# Interface edits in a minibinder against a Bacteroidales thioesterase

The target is an acyl-[acyl-carrier-protein] thioesterase from Bacteroidales.

Target sequence: MTYMNTYAYSVVPEEIDFKGQITVPSLCGHIINAIGQNIRTEGFGIDVMARENRSWILIRSAFEIDRRPSLYDPLYVTVWPVSKGGITFYRCIRISDESGHEIGRGTTEWCMIDITSRRPIYPGDELDVCGKSFSLPCEGPRRIRDFAPDTTDSRKVGYSECDFNGHLNNNRYIEMIFDLLPDNVVDSSTRFRLDLNFKKEIRRGENLSIGLKQEHNDEYLFIAKAGEHTLCSASVQRS

Starting binder sequence: MKKVDIEEFLKEMRKKIKEAKSIDELFRLFVKLEIFVHKLAQSHPEERKKAKPKFEEVKKLIHKKMFEFQEEEKS

The two are predicted to dock like this:
Amino acid sequence: MTYMNTYAYSVVPEEIDFKGQITVPSLCGHIINAIGQNIRTEGFGIDVMARENRSWILIRSAFEIDRRPSLYDPLYVTVWPVSKGGITFYRCIRISDESGHEIGRGTTEWCMIDITSRRPIYPGDELDVCGKSFSLPCEGPRRIRDFAPDTTDSRKVGYSECDFNGHLNNNRYIEMIFDLLPDNVVDSSTRFRLDLNFKKEIRRGENLSIGLKQEHNDEYLFIAKAGEHTLCSASVQRS
Amino acid sequence: MKKVDIEEFLKEMRKKIKEAKSIDELFRLFVKLEIFVHKLAQSHPEERKKAKPKFEEVKKLIHKKMFEFQEEEKS
Repeated sequence: MTYMNTYAYSVVPEEIDFKGQITVPSLCGHIINAIGQNIRTEGFGIDVMARENRSWILIRSAFEIDRRPSLYDPLYVTVWPVSKGGITFYRCIRISDESGHEIGRGTTEWCMIDITSRRPIYPGDELDVCGKSFSLPCEGPRRIRDFAPDTTDSRKVGYSECDFNGHLNNNRYIEMIFDLLPDNVVDSSTRFRLDLNFKKEIRRGENLSIGLKQEHNDEYLFIAKAGEHTLCSASVQRS
Repeated sequence: MKKVDIEEFLKEMRKKIKEAKSIDELFRLFVKLEIFVHKLAQSHPEERKKAKPKFEEVKKLIHKKMFEFQEEEKS
């Protein structure tokens, strides 16, 4: 049995930046969508999970983007699971252009939880991650430790930013990162490596602080906090 | 709208799978197959439906060879 599938997308006007290229957050949104479709084919879709009082939690992501497609370009996301043993699983991706050339790749790490107790659930038997899978398409997500950012902004979680569980959608952190990056850095970059760690959920109406720190010439660190609790930490490497 | 030659595509795909020298090459072939199938579903949906068993057979062949290469790398 094969669990590798490819999902097709087209770049739409709502997703492009001033260069006419898909934004990094929108591209990552397609990646997460493709992973969701892949999980659904295994019988673990959001609807089934919700009926059983369960949810998938994204723990960490690593994305490498070589280039971003332009308006109306097709893009293809190939997804496959990778077992690492224990209660977490990888979902790996490759992004291809219309010619089948790879333009990006990623490794995401997931856990299943009981919604009421918030405790991890082992998802079952030998098929829970299809066993012997292929190698990772890139280095796995780095752990990003807490740090003191150079500057901070405060904001409130809005209605449109939340998922069906009432929590801030993790892809919104990618939007926050790219909004905080200096304009000249974003505008001059073609390649990105993202490492994201999702540590604690936050609900609509709650306040968070977000901050950035330049770690090296080509690396920026991000942190989001609610009080003393870290919600998300990340690294963006660019070139 | 021109008719797509599914048999010619599959013949070339099987040849390239046989000649493949790496897992990465097989990944690229898998993606090309999937793109062809997606495009066929848009332009010629009935032909895609009729050829589905043949597409699934080729996908299995690619995965089998990928696992063979992976086992060789472990040795």

All structures and effects on binding reported here come from computation, not experiment.

## 1. Phe27→Tyr/Phe67→Tyr/Gln70→Tyr

In the starting binder, Phe27 on helix 2 lies against target Met4, Trp80, Arg94 and Phe134. On helix 3, Phe67 contacts target Lys132 and Phe134, and Gln70 hydrogen-bonds to the target's Ser133 backbone. The three edits are predicted to weaken binding, so the starting design remains the running best.

Tyr27 keeps its neighbors and adds hydrogen bonds to target Trp80 and the Ser135 backbone. However, Tyr67 shifts to target Ser133, and Tyr70 loses the backbone bond. The helix 3 changes may outweigh the gains, though no edit is isolated.

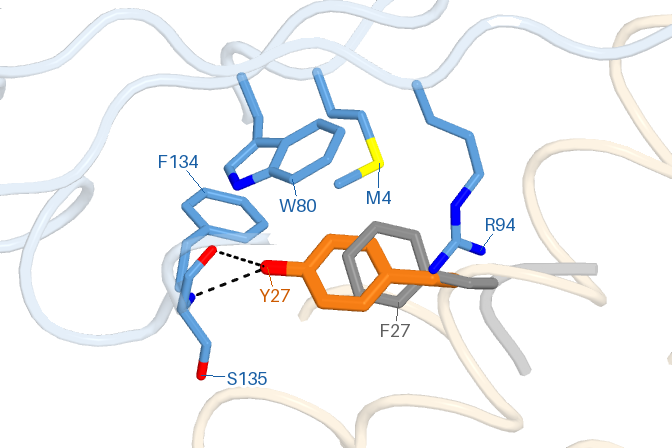
Phe27→Tyr near target Met4, Trp80, Arg94, Phe134 and Ser135, with the old side chain gray, the new one orange and target residues blue. Dashes in these pictures mark polar contacts in a single prediction; the text follows the consensus of the predictions, so the two can differ.

## 2. Phe30→His/Phe67→Tyr/Gln70→Tyr

The same helix 3 edits accompany a change at Phe30, which rests on target Met4 and Thr78. The combination seems binding-neutral in the model and is not kept.

His30 gives up target Thr78 but hydrogen-bonds to Thr6, while Tyr67 bonds to the target's Lys132 backbone. Binder positions 34 and 70 lose their backbone bonds, so gains and losses may cancel.

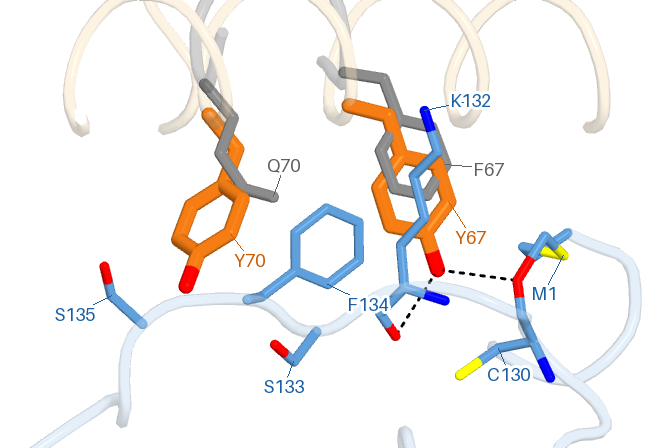
Phe67→Tyr/Gln70→Tyr beside target Lys132, Ser133, Phe134 and Ser135.

## 3. Glu34→Leu

Binder Glu34 lies against target Thr6 and hydrogen-bonds to its backbone. The computed effect of leucine is a decrease in binding, and the edit is dropped.

Leu34 still touches target Thr6 but cannot form the bond. A sizeable nonpolar side chain may suit this polar stretch of strand poorly.

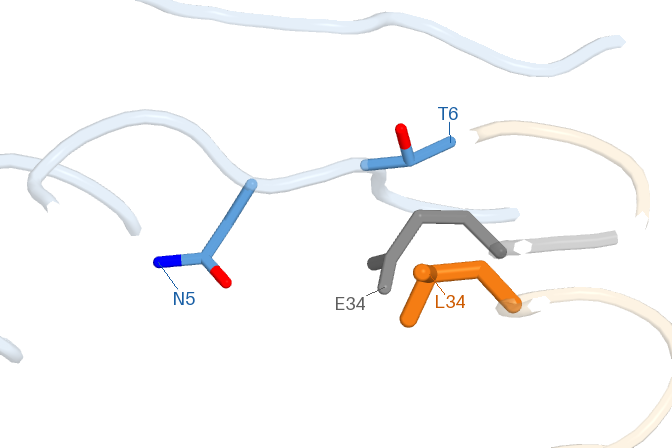
Glu34→Leu next to target Asn5 and Thr6.

## 4. Phe30→Val/Lys39→Arg/Gln70→Met

Binder Lys39 forms a salt bridge with target Glu98, while Phe30 covers target Met4 and Thr78 and Gln70 bonds to the Ser133 backbone. Grafting these edits onto the running best loosens its predicted grip, and they are discarded.

Val30 reaches only target Met4, Arg39 finds no lasting partner despite keeping the charge, and Met70 trades the hydrogen bond for contact with target Phe134. Any of these losses could contribute.

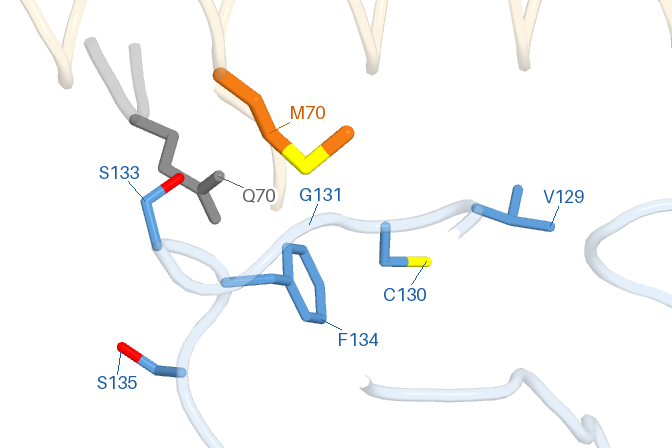
Gln70→Met near target Ser133, Phe134 and Ser135.

## 5. Val31→Ile/Glu34→Arg/Phe67→Asn

Binder Val31 only grazes target Thr78, Ser96 and Gly100; Glu34 engages target Thr6, and Phe67 meets Lys132 and Phe134. Following these edits, modelled binding is greatly reduced, and the running best stands.

Ile31 remains peripheral, Arg34 bonds to target Asn5 instead of the Thr6 backbone, and Asn67 leaves both former partners. Lost hydrophobic contact and the charge reversal are both plausible causes.

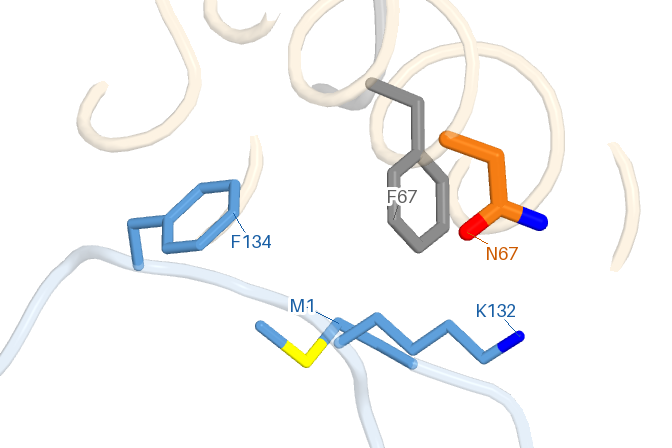
Phe67→Asn with target Met1, Lys132 and Phe134.

## 6. Phe30→Ile/Glu34→Ala/Ile35→Glu

These helix 2 positions face target Met4 and Thr78, Thr6, and Tyr76, respectively. The edits likely leave the binder neither tighter nor looser, and are not adopted.

The pose shifts. Ile30 and Ala34 touch target Thr6, and binder Arg28 and Val31 reach target Gly100. Glu35 sits near the like-charged target Glu98, whose salt bridge to binder Lys39 disappears. The new contacts may offset that loss.

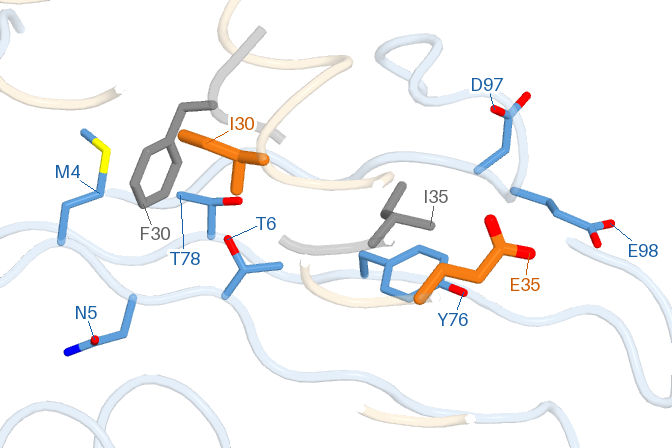
Phe30→Ile/Ile35→Glu among target Met4, Thr6, Tyr76, Thr78 and Glu98.

## 7. Phe67→Leu

Binder Phe67 sits against target Lys132 and Phe134. On this prediction, leucine would make binding essentially no different, so phenylalanine stays.

Leu67 retains both contacts, suggesting that an aliphatic side chain can serve here as well as a ring.

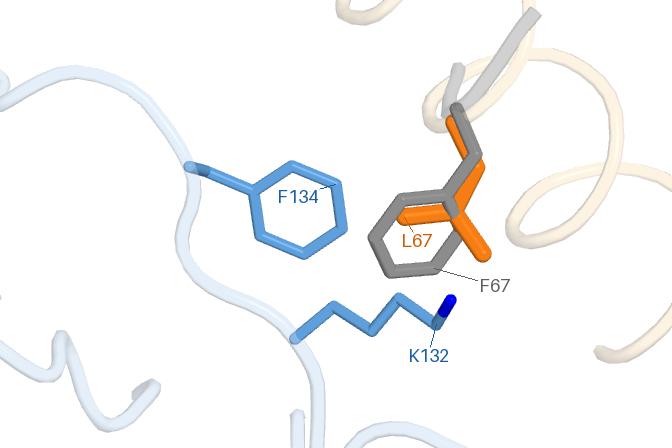
Phe67→Leu beside target Lys132 and Phe134.

## 8. Val31→Ala/Glu34→Trp/His38→Thr

Binder His38 rests on target Ala8, Glu34 bonds to the target's Thr6 backbone, and Val31 makes only glancing contact. In the model, these edits seem to hurt binding severely, and none is retained.

Trp34 touches target Thr6 without the bond, Thr38 scarcely reaches Ala8, and Ala31 stays marginal. A bulky residue between two shortened ones may fit the target's strands badly.

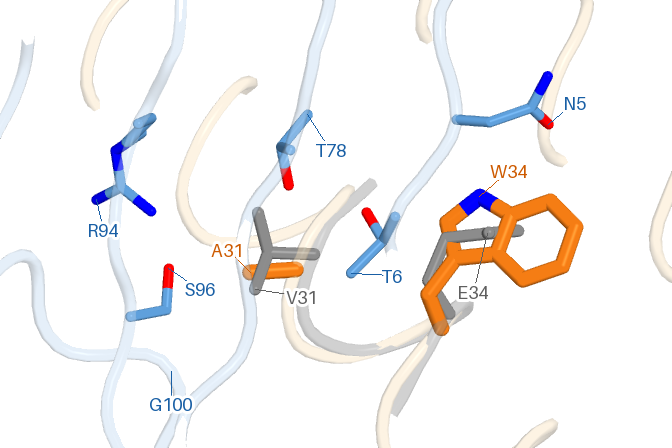
Val31→Ala/Glu34→Trp near target Asn5, Thr6, Thr78, Ser96 and Gly100.

## 9. Asp24→Glu/Phe27→Tyr/Phe67→Tyr

Binder Asp24 pairs with target Arg94, Phe27 contacts target Met4, Trp80, Arg94 and Phe134, and Phe67 meets Lys132 and Phe134. The predicted change in binding is an increase, and this variant becomes the running best.

Glu24 keeps the salt bridge, Tyr27 settles against target Met4, Thr78 and Arg94, and Tyr67 moves to target Met1. Binder Gln70 bonds to target Ser133, while Glu34 loses its backbone bond, which therefore seems dispensable. Both tyrosines also appear in round 1, so their value probably depends on the longer acid at 24, on keeping Gln70, or on both.

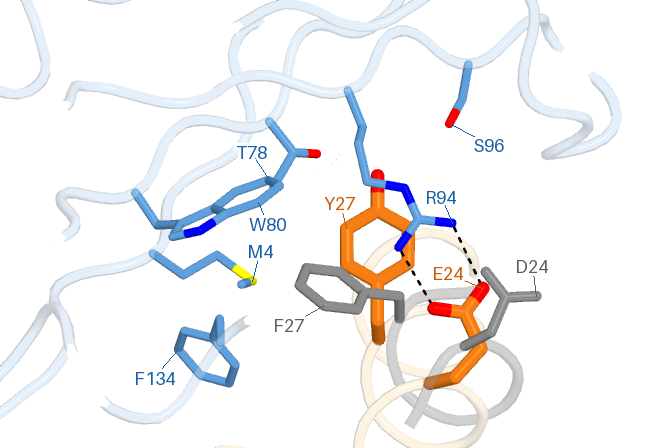
Asp24→Glu/Phe27→Tyr with target Met4, Thr78, Trp80 and Arg94.

## 10. Lys60→Glu

Lys60, on binder helix 3, has no persistent contact with the target. Placing glutamate there leaves the computed grip about unchanged, and the edit is not carried forward.

Glu60 merely brushes target Met1, probably too peripheral a position for charge to matter.

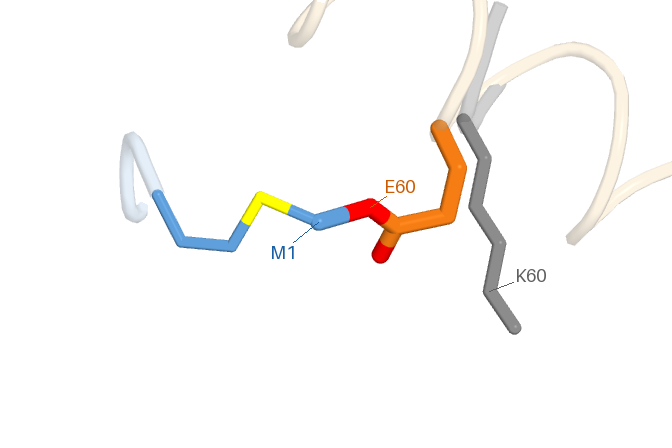
Lys60→Glu near target Met1.

## 11. Glu34→Leu/Ile35→Gln/Gln70→Thr

In the running best, Glu34 touches target Thr6, Ile35 rests on Tyr76, and Gln70 bonds to Ser133. After these edits, predicted binding falls sharply, and they are set aside.

The model cannot place this variant reliably, so its contacts are unknown. Leu34 is unfavorable alone in round 3, but may be only part of the cause.

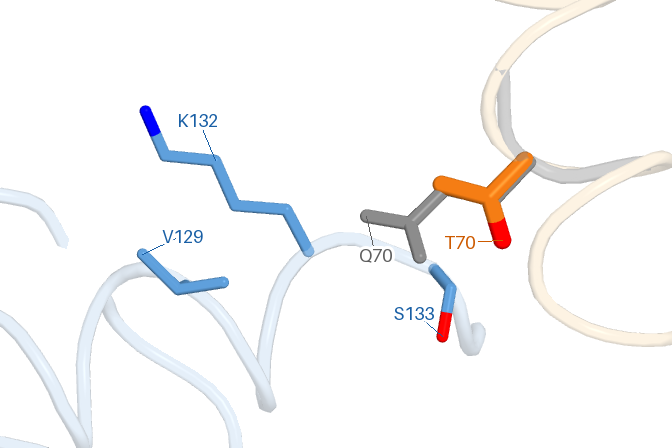
Gln70→Thr, laid onto the earlier design's pose, near target Val129, Lys132 and Ser133.

## 12. Met66→Leu/Tyr67→Lys/Gln70→Glu

On binder helix 3, Met66 spans target Met4 and Phe134, Tyr67 touches Met1, and Gln70 bonds to Ser133. These edits likely make a much looser binder and are rejected.

Leu66 keeps only target Phe134, Lys67 has no stable contact, and Glu70 bonds to the target's Lys132 backbone. Binder Tyr27 also leaves target Thr78 and Arg94. Thinner hydrophobic packing may unsettle both helices.

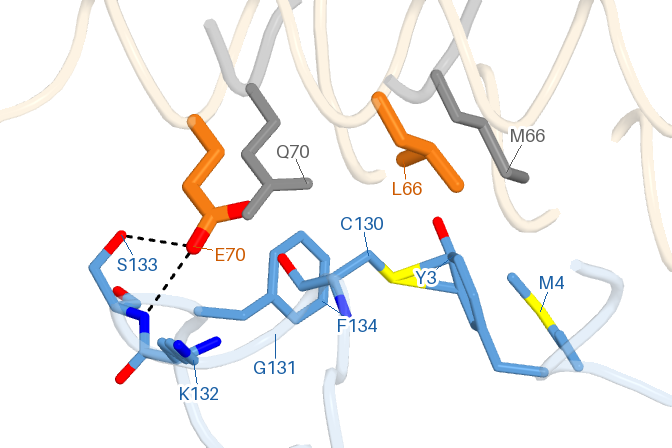
Met66→Leu/Gln70→Glu with target Met4, Lys132, Ser133 and Phe134.

## 13. Glu24→Asn/Glu34→Lys/Gln70→Arg

Binder Glu24 pairs with target Arg94, Glu34 meets Thr6, and Gln70 bonds to Ser133. On this prediction, the edits would make binding far weaker, so the running best is unchanged.

No dependable pose emerges. Removing two acids and adding two bases may be unfavorable near target Arg94 and Lys132, but this is an inference from chemistry alone.

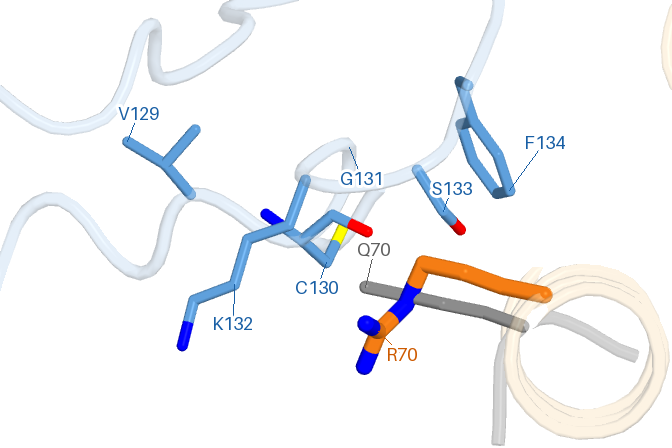
Gln70→Arg near target Lys132, Ser133 and Phe134.

## 14. Phe30→Tyr

Binder Phe30 now lies across target Met4, Asn5 and Thr78. Tyrosine seems to help binding in the model, and the variant becomes the running best.

Tyr30 preserves those contacts, extends to target Thr6, and hydrogen-bonds to that residue and to the backbone of Met4 and Thr6. The added hydroxyl is the only chemical difference, and probably satisfies exposed polar groups while the ring keeps its packing.

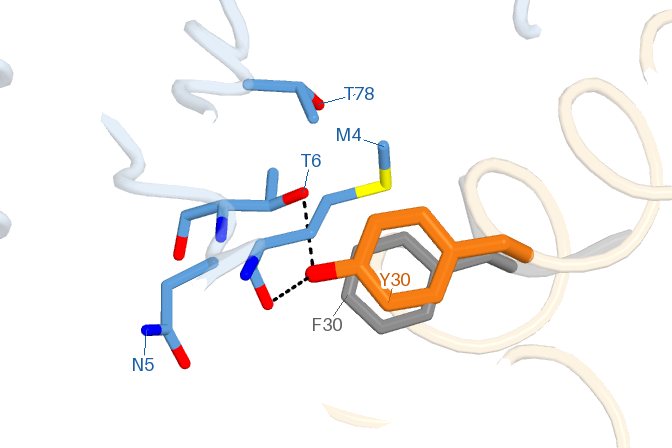
Phe30→Tyr against target Met4, Asn5, Thr6 and Thr78.

## 15. His63→Leu

Binder His63 hydrogen-bonds to target Thr2 and touches Thr2 and Met4. Leucine produces no clear change in computed binding and is not adopted.

Leu63 contacts target Phe134 instead, and this hydrophobic contact may compensate for the lost bond.

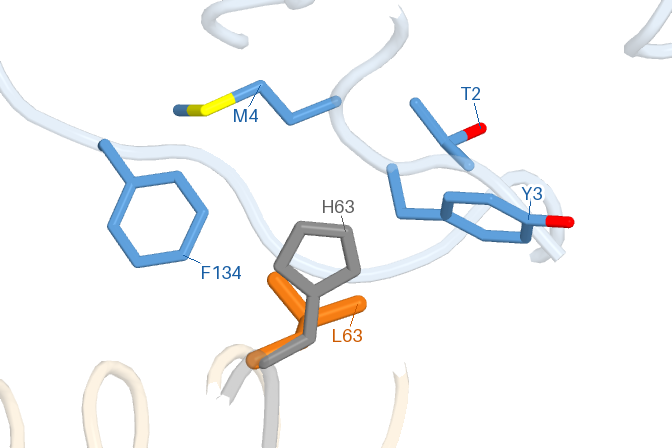
His63→Leu among target Thr2, Met4 and Phe134.

## 16. Ile23→Leu/Tyr27→Asp/Gln70→Asp

Binder Ile23 has no regular target partner, Tyr27 lies on target Thr78 and Arg94, and Gln70 bonds to the Ser133 backbone. Grafting these edits onto the running best greatly loosens its predicted grip, and they are dropped.

The binder's placement is too uncertain to read contacts. Replacing the ring at 27 with a short acid could remove important packing, but the edits cannot be separated.

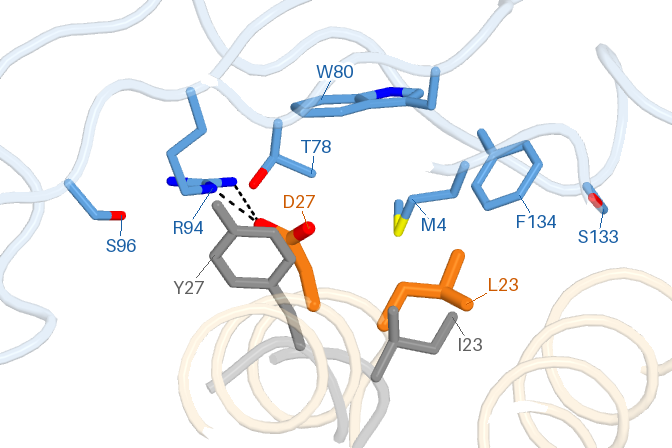
Ile23→Leu/Tyr27→Asp near target Met4, Thr78, Trp80, Arg94 and Phe134.

## 17. Tyr27→Met

Binder Tyr27, in contact with target Thr78 and Arg94, is now edited alone. With methionine, modelled binding is reduced, so tyrosine stays.

Met27 touches target Met4, Trp80 and Arg94 but not Thr78, and binder Tyr30 loses its bonds to target Thr6. The ring at 27 may help hold its neighbor in position.

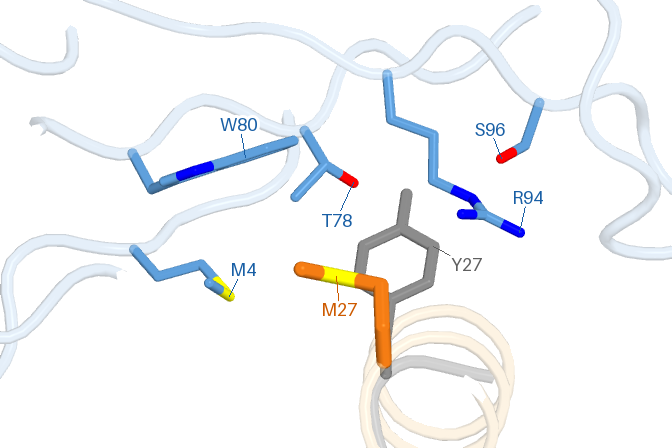
Tyr27→Met with target Met4, Thr78, Trp80 and Arg94.

## 18. Glu34→Lys/His38→Asp/Lys39→Arg

Binder Glu34 touches target Thr6, His38 meets Ala8 and Tyr76, and Lys39 pairs with Glu98. These edits likely make the binder much looser than the running best, and are not kept.

Lys34 spreads across target Thr6, Tyr7 and Tyr76, but Asp38 hardly reaches Ala8, and Arg39 again forms no salt bridge. Binder Tyr30 also loses its bonds to target Thr6. Together, these losses probably outweigh the added packing.

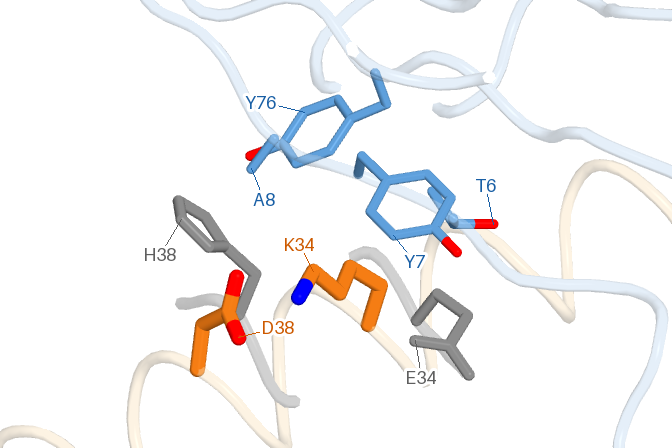
Glu34→Lys/His38→Asp beside target Thr6, Tyr7, Ala8 and Tyr76.

## Best design and the target's preferences

The best design overall comes from round 14 and carries Asp24→Glu/Phe27→Tyr/Phe30→Tyr/Phe67→Tyr. Its interface is modelled with confidence, and it is predicted to bind more tightly than the starting design.

Final binder sequence: MKKVDIEEFLKEMRKKIKEAKSIEELYRLYVKLEIFVHKLAQSHPEERKKAKPKFEEVKKLIHKKMYEFQEEEKS

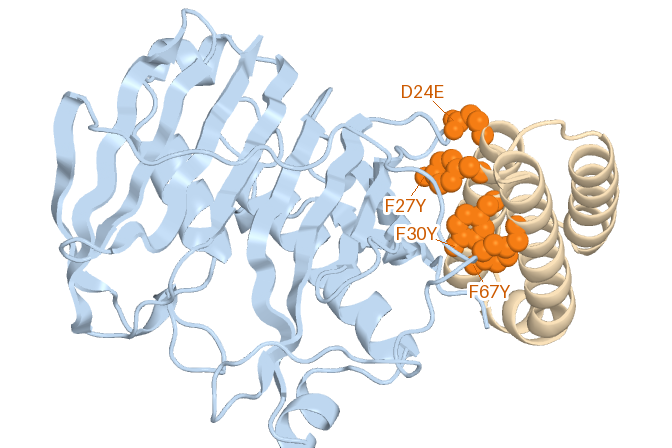
The final complex, with the target pale blue, the binder pale orange and side chains that differ from the start as orange spheres.

The predictions favor two aromatic residues on binder helix 2. Tyr30 is best supported, combining packing with hydrogen bonds along target Met4 to Thr6, while Tyr27 covers target Thr78 and Arg94 and outperforms methionine. Around them, the favored design has an acid at 24 for target Arg94, glutamate at 34 beside Thr6, Ile35 and His38 against Tyr76 and Ala8, and lysine at 39 for Glu98.

On helix 3, it keeps Met66 against target Met4 and Phe134, a hydrophobic or aromatic residue at 67 for Lys132 and Phe134, and Gln70 for the Ser133 backbone. Binder positions 60 and 63 tolerate the substitutions tried.

The predictions disfavor Leu34 and Met27 individually. Basic or bulky residues at 34, short ones at 38, arginine at 39, aspartate at 27, and asparagine or lysine at 67 appear only in combinations predicted to bind more weakly, so the case for avoiding each is less certain.